# Nanobody variants against a DUF5329 domain-containing protein

The target is a DUF5329 domain-containing protein from Pseudomonadota.

Target sequence: MKRTLSTILFSLACGLSAAAPAPAPVRAEIDALLARLQASGCQFNRNGTWHSAADARNHLLRKLDYLEDKGKVQSTEQFIALAASGSSSSGKPYKVRCGAQVEAVDSAAWLGSELAAIRAGKRG

Starting nanobody, numbered sequentially like the target: EVQLVESGGGLVQPGRSLTLSCAASGFTLSGPAVGWYRQAPGKQRELVAAIAIDFTSYADSVKGRFTISRDNAKNSIYLQMNSLRPEDTALYYCAAQESSRSRRYWGQGTQVTVSS

All structures and binding outcomes described here come from computation rather than experiment.

## The CDR2 contact patch and its neighbouring loops

The first mutant, E98Y in the nanobody's CDR3, leaves computed binding about the same, so the starting design remains the current lead. The glutamate only grazes target A117, and the tyrosine makes similarly faint contact with target S113 and A117. The ring apparently finds little surface to cover.

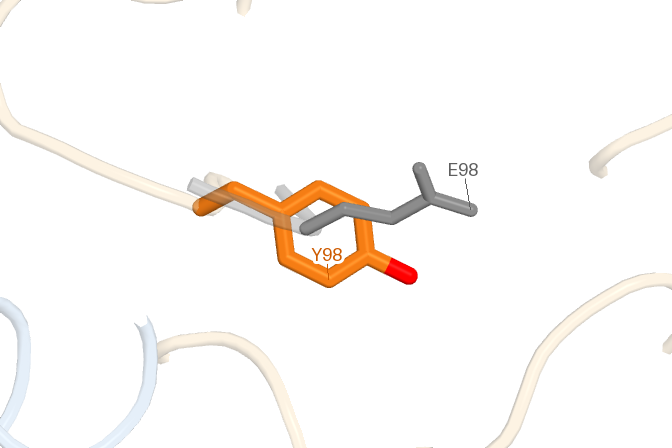
E98Y, with the old side chain in gray and the new in orange; target residues, blue in other close-ups, are too distant to be drawn. Only one of the repeated predictions is pictured each time, with dashes for its possible hydrogen bonds; the discussion ignores those that don't recur across predictions.

In CDR2, S57G is predicted to impair binding. The serine rests against target D106 and hydrogen bonds to its backbone, whereas the glycine mutant cannot be placed reliably on the target. Glycine removes the hydroxyl and makes the main chain more flexible, and either change could loosen this attachment.

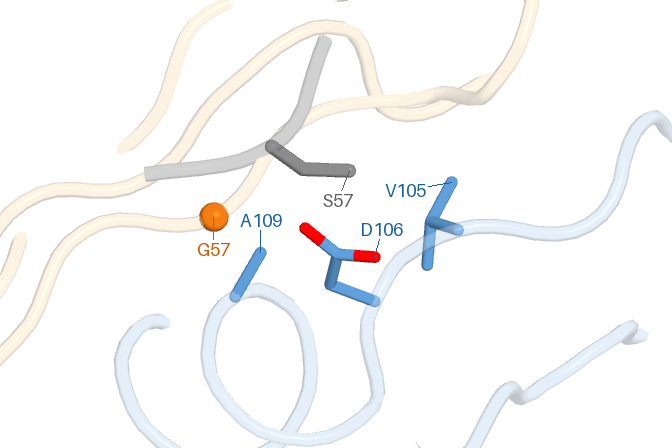
S57G beside target V105, D106 and A109.

Computed binding goes down sharply with F55P. This CDR2 phenylalanine lies across a helical patch formed by target E77, I80, A81, A108, A109 and G112, and with proline no dependable complex emerges. Proline probably covers too little of this largely nonpolar surface, and its constrained backbone may also distort the loop.

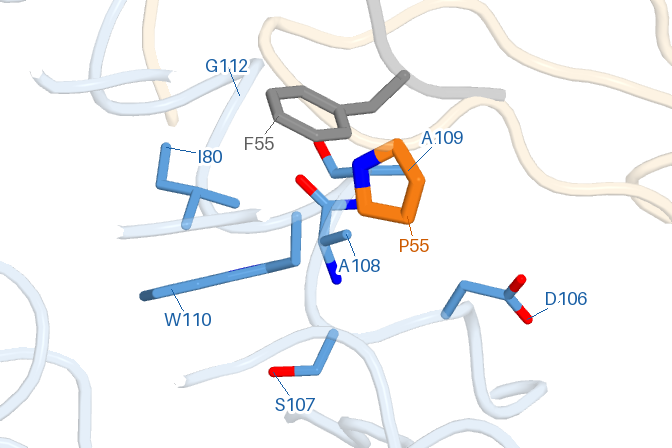
F55P laid onto the earlier design's pose, with target residues including I80, A108, A109 and G112.

The CDR1 mutation P32A makes little difference to predicted binding. Proline brushes target A116, while alanine has no consistent partner. Elsewhere, the backbone of nanobody L47 gains a hydrogen bond to target E103, and nanobody K63 is no longer near the like-charged target K95, but these shifts bring no net advantage.

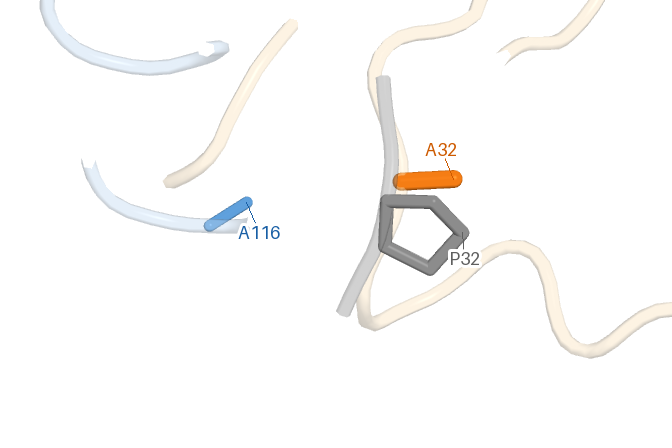
P32A near target A116.

With A52I, computed binding goes down. The CDR2 alanine fits against target G112 and S113, and the isoleucine mutant has no well-defined binding position. A methyl group allows a close approach to this helix, so a larger, branched side chain plausibly holds the partners apart.

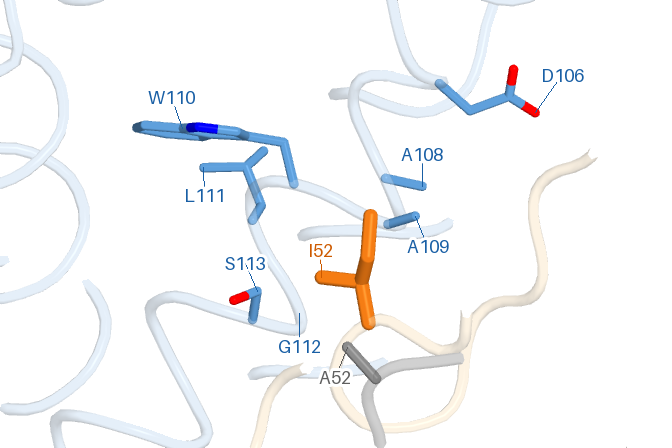
A52I superimposed on the earlier design's pose, with target residues including A109, G112 and S113.

At the next position, I53L is predicted to improve binding, and this mutant becomes the current lead. Isoleucine contacts target E77, G112 and A116; leucine keeps the latter two and exchanges E77 for L115. Nanobody framework residue L47 also comes to rest on target V105. Moving the branch point outward probably gives this hydrophobic side chain a better fit among nonpolar neighbours.

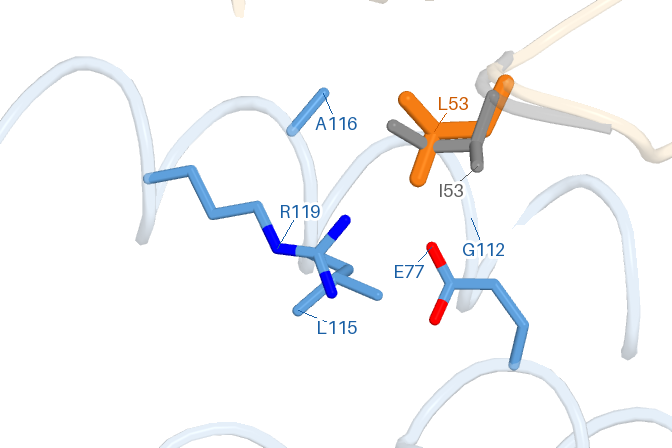
I53L among target E77, G112, L115, A116 and R119.

## CDR3 and the rim of the interface

Introduced into the I53L background, S100R is predicted to impair binding severely. The CDR3 serine sits against target W110 and hydrogen bonds to target E114 through both its backbone and its side chain. The arginine mutant yields no trustworthy arrangement. Although arginine could in principle pair with a glutamate, it is probably too long for this close geometry.

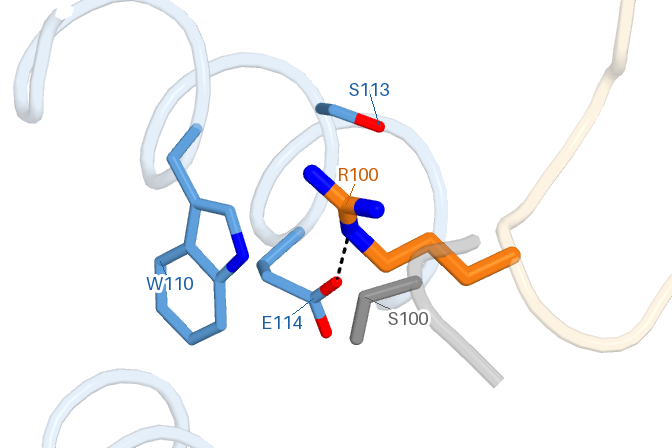
S100R with target W110, S113 and E114.

The adjacent mutation S99I sends computed binding steeply down. Serine only skims target R36, S113, E114 and A117, yet with isoleucine the nanobody's placement becomes uncertain. Such light contacts do not explain the loss, though a branched side chain might crowd the interface or displace nanobody S100.

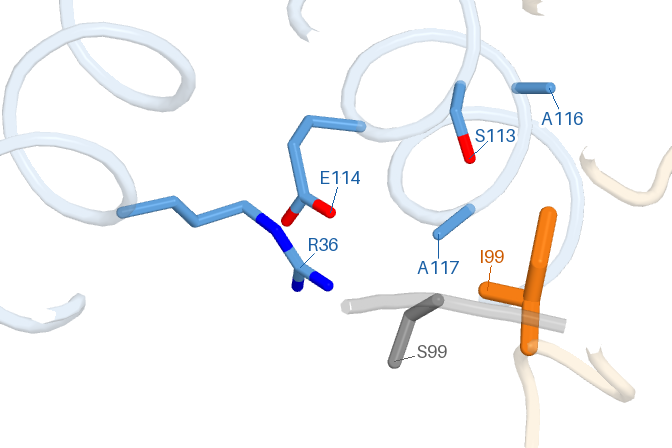
S99I laid onto the earlier design's pose, near target R36, S113, E114, A116 and A117.

A large fall in computed binding follows T56F in CDR2. Threonine and phenylalanine both make only marginal contact with target D106 and A109, so the contacts leave the result unexplained. The ring might disturb the loop between nanobody F55 and S57.

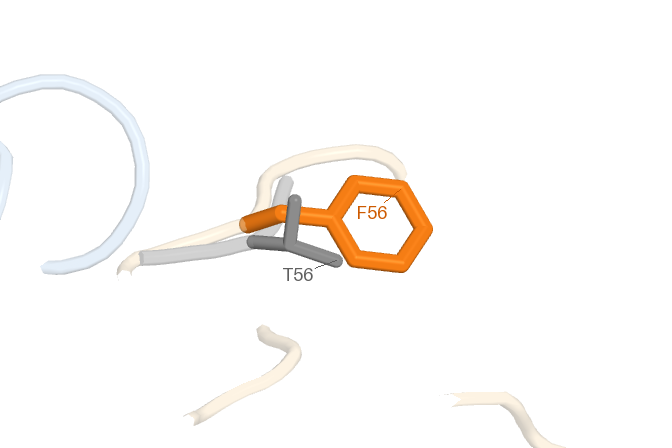
T56F, with no target residue close enough to be drawn.

P32L leaves predicted binding essentially unchanged. In the current lead, the proline lightly touches target S113 and A116, and leucine forms no lasting contact. Together with the alanine result, this suggests that the side chain contributes little to the interface.

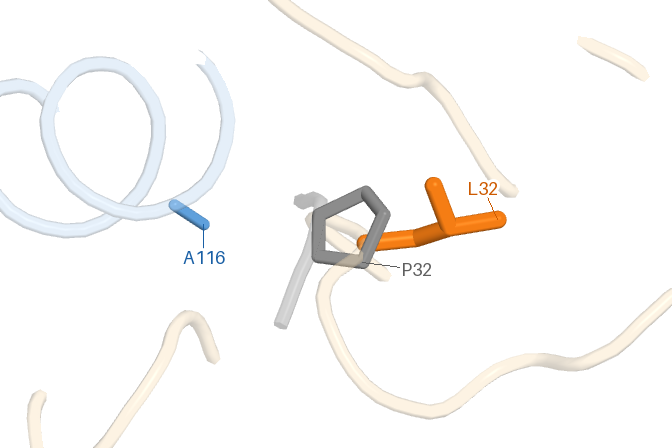
P32L near target A116.

Computed binding holds steady with R101Y in CDR3, and the mutation is not retained. Arginine places its positive charge near target R36. Tyrosine removes that pairing, lies against target R36 and S40, and hydrogen bonds to the backbone of both. These contacts look favorable, but the cost of taking the hydroxyl out of water may offset them.

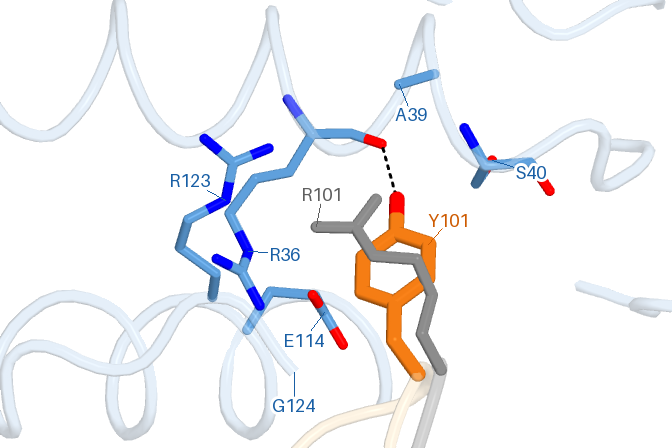
R101Y with target residues including R36, A39, S40 and G124.

With R101F, computed binding goes up, making I53L/R101F the current lead. Phenylalanine also removes the positive charge beside target R36, and it settles against R36, A39 and S40 on that helix. Because tyrosine removes the same charge without a gain, relief of repulsion seems insufficient on its own. A ring without a hydroxyl probably better suits the alanine and the aliphatic stem of the target's arginine.

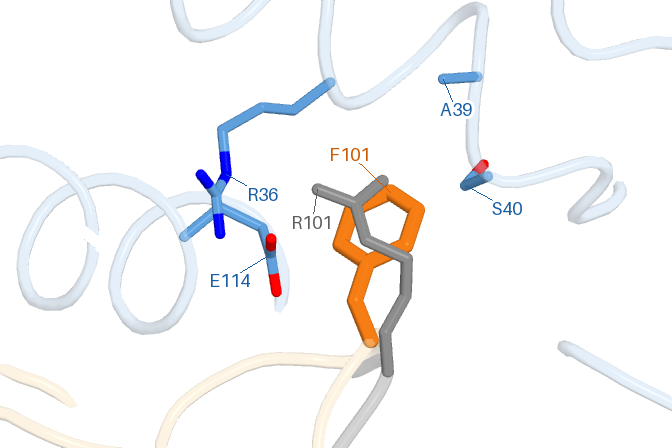
R101F with target R36, A39, S40 and E114.

## Around target D106, A109 and S113

S57L is predicted to impair binding greatly. In the current lead, the serine lies against target D106 and hydrogen bonds to both its backbone and its side chain; with leucine, no convincing complex forms. Glycine and leucine both lack the hydroxyl, which points to those bonds as important, and leucine may also crowd the aspartate.

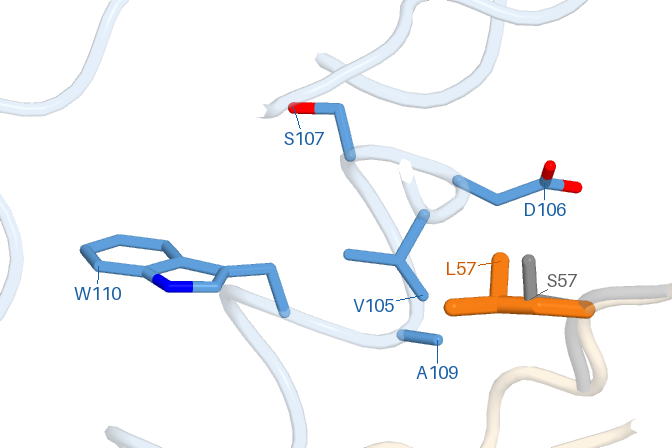
S57L superimposed on the earlier design's pose, beside target V105, D106, S107, A109 and W110.

In CDR1, A33H lowers computed binding. Alanine hydrogen bonds through its backbone to target S113, and histidine preserves this bond while pressing against the same serine. Meanwhile, nanobody F101 loses its packing with target R36. The rigid, polar ring may shift the nanobody enough to compromise that CDR3 contact.

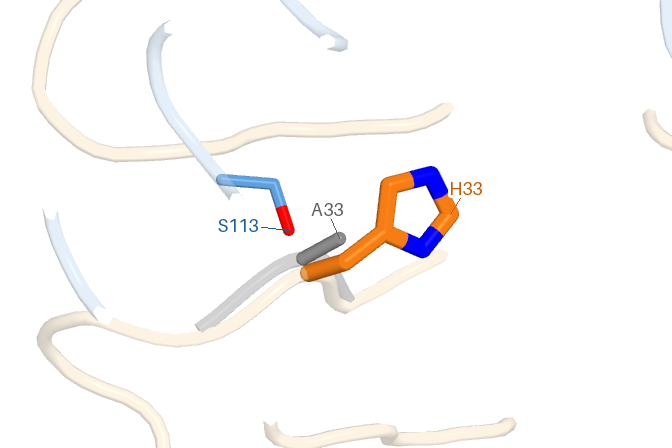
A33H next to target S113.

A33L is predicted to improve binding, so A33L/I53L/R101F becomes the current lead. Leucine retains the backbone hydrogen bond to target S113 and adds packing against target A109. Given the histidine result, the benefit probably depends on a flexible, nonpolar side chain reaching that alanine, and not on size alone.

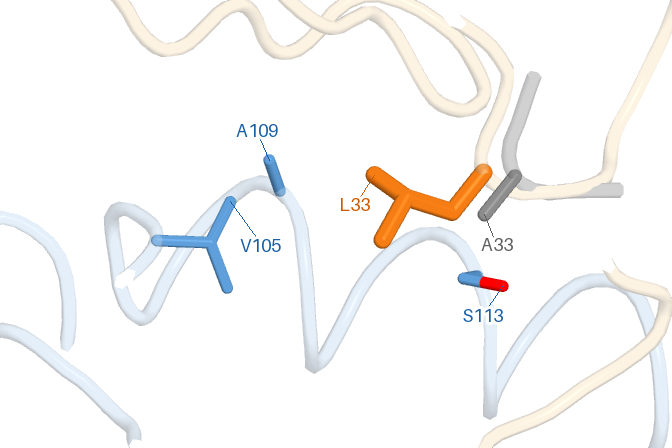
A33L with target V105, A109 and S113.

## The flanks of CDR3 and CDR2

E98Q has no appreciable effect on computed binding and is not carried forward. Glutamate makes glancing contact with target S113, A117 and K122, and glutamine with only the first two. Nanobody S99 gains a hydrogen bond to target R36, without an overall benefit. As with tyrosine, the negative charge appears dispensable.

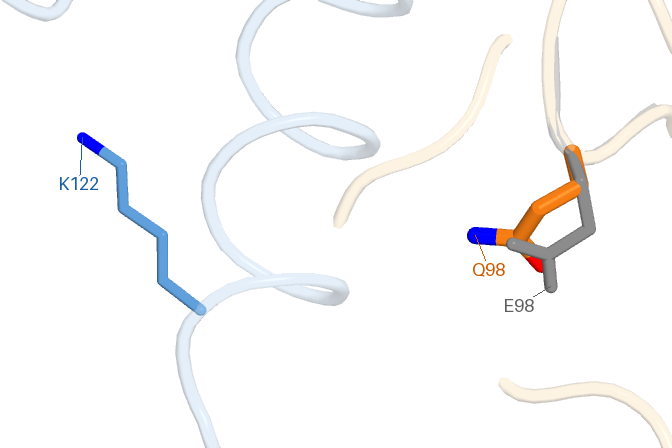
E98Q near target K122.

Predicted binding stays level with T56K, leaving the current lead in place. Lysine, like threonine, has only slight contact with target D106 and A109, and it forms no salt bridge with the aspartate. Since a long, flexible side chain is tolerated, the phenylalanine penalty may reflect the ring's shape or hydrophobicity.

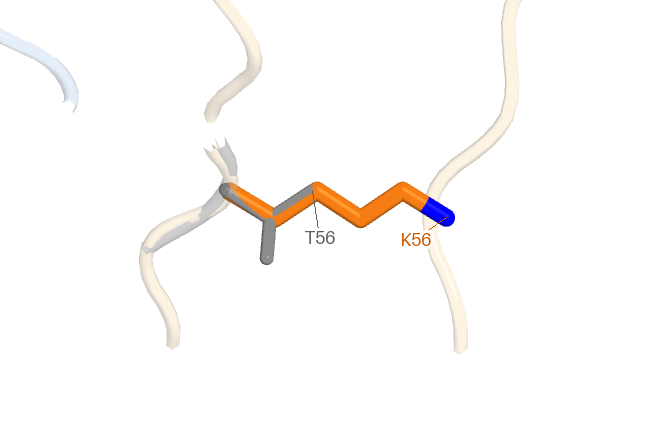
T56K, with no target residue near enough to appear.

The CDR2 mutation Y58G leaves computed binding much as it was and is not adopted. Tyrosine grazes target K95, while glycine grazes K95 and D106. Nanobody Y37 loses its hydrogen bond to target E103, suggesting that neither this bond nor the ring at position 58 is essential here.

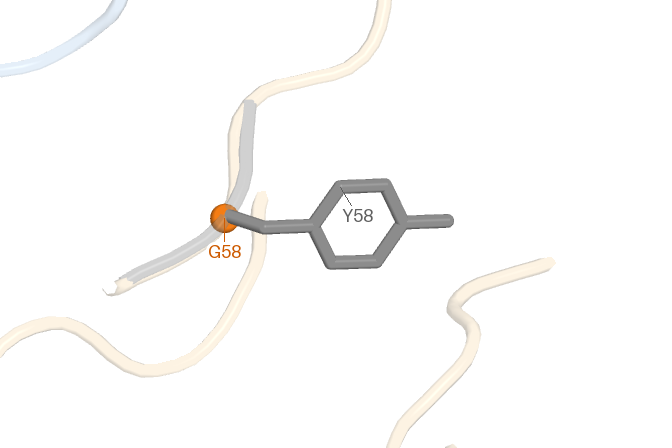
Y58G, with no target residue within drawing distance.

## What the target asks of a binder

The best design overall is A33L/I53L/R101F, whose predicted binding is far better than that of the starting nanobody and whose interface is modelled with confidence.

Its sequence is: EVQLVESGGGLVQPGRSLTLSCAASGFTLSGPLVGWYRQAPGKQRELVAAIALDFTSYADSVKGRFTISRDNAKNSIYLQMNSLRPEDTALYYCAAQESSFSRRYWGQGTQVTVSS

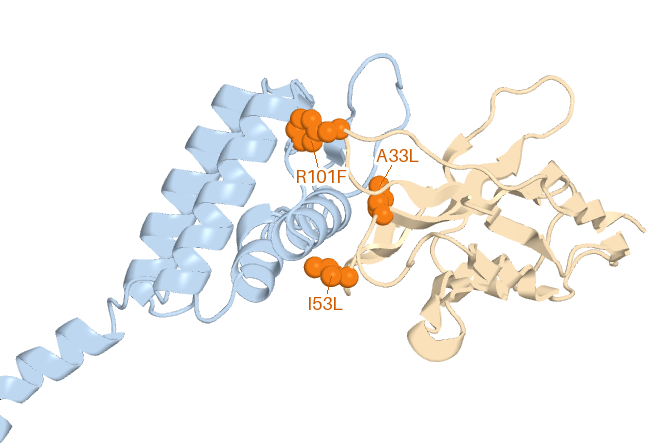
The whole final complex, with the target in pale blue, the nanobody in pale orange and the A33L, I53L and R101F side chains as orange spheres.

The predictions favor nonpolar side chains matched in shape to the target's helices. Nanobody F55 covers the patch around target I80, A81, A108 and A109, while leucines at positions 53 and 33 reach target L115 and A109, respectively. At nanobody position 101, phenylalanine suits target R36, A39 and S40 better than arginine or tyrosine does.

They also favor small residues where the chains appear to meet closely: nanobody S57 and S100 for hydrogen bonds to target D106 and E114, nanobody A52 against target S113, and serine at position 99. Around this core, nanobody L47 contacts target V105 and nanobody R104 forms a salt bridge with target E103, although no mutant tests either position.

The changes to avoid, according to the models, are bulkier residues at nanobody positions 52, 57, 99 and 100, along with glycine at 57, proline at 55, phenylalanine at 56 and histidine at 33. Positions 32, 58 and 98 accept the replacements tried, but with no predicted gain in binding.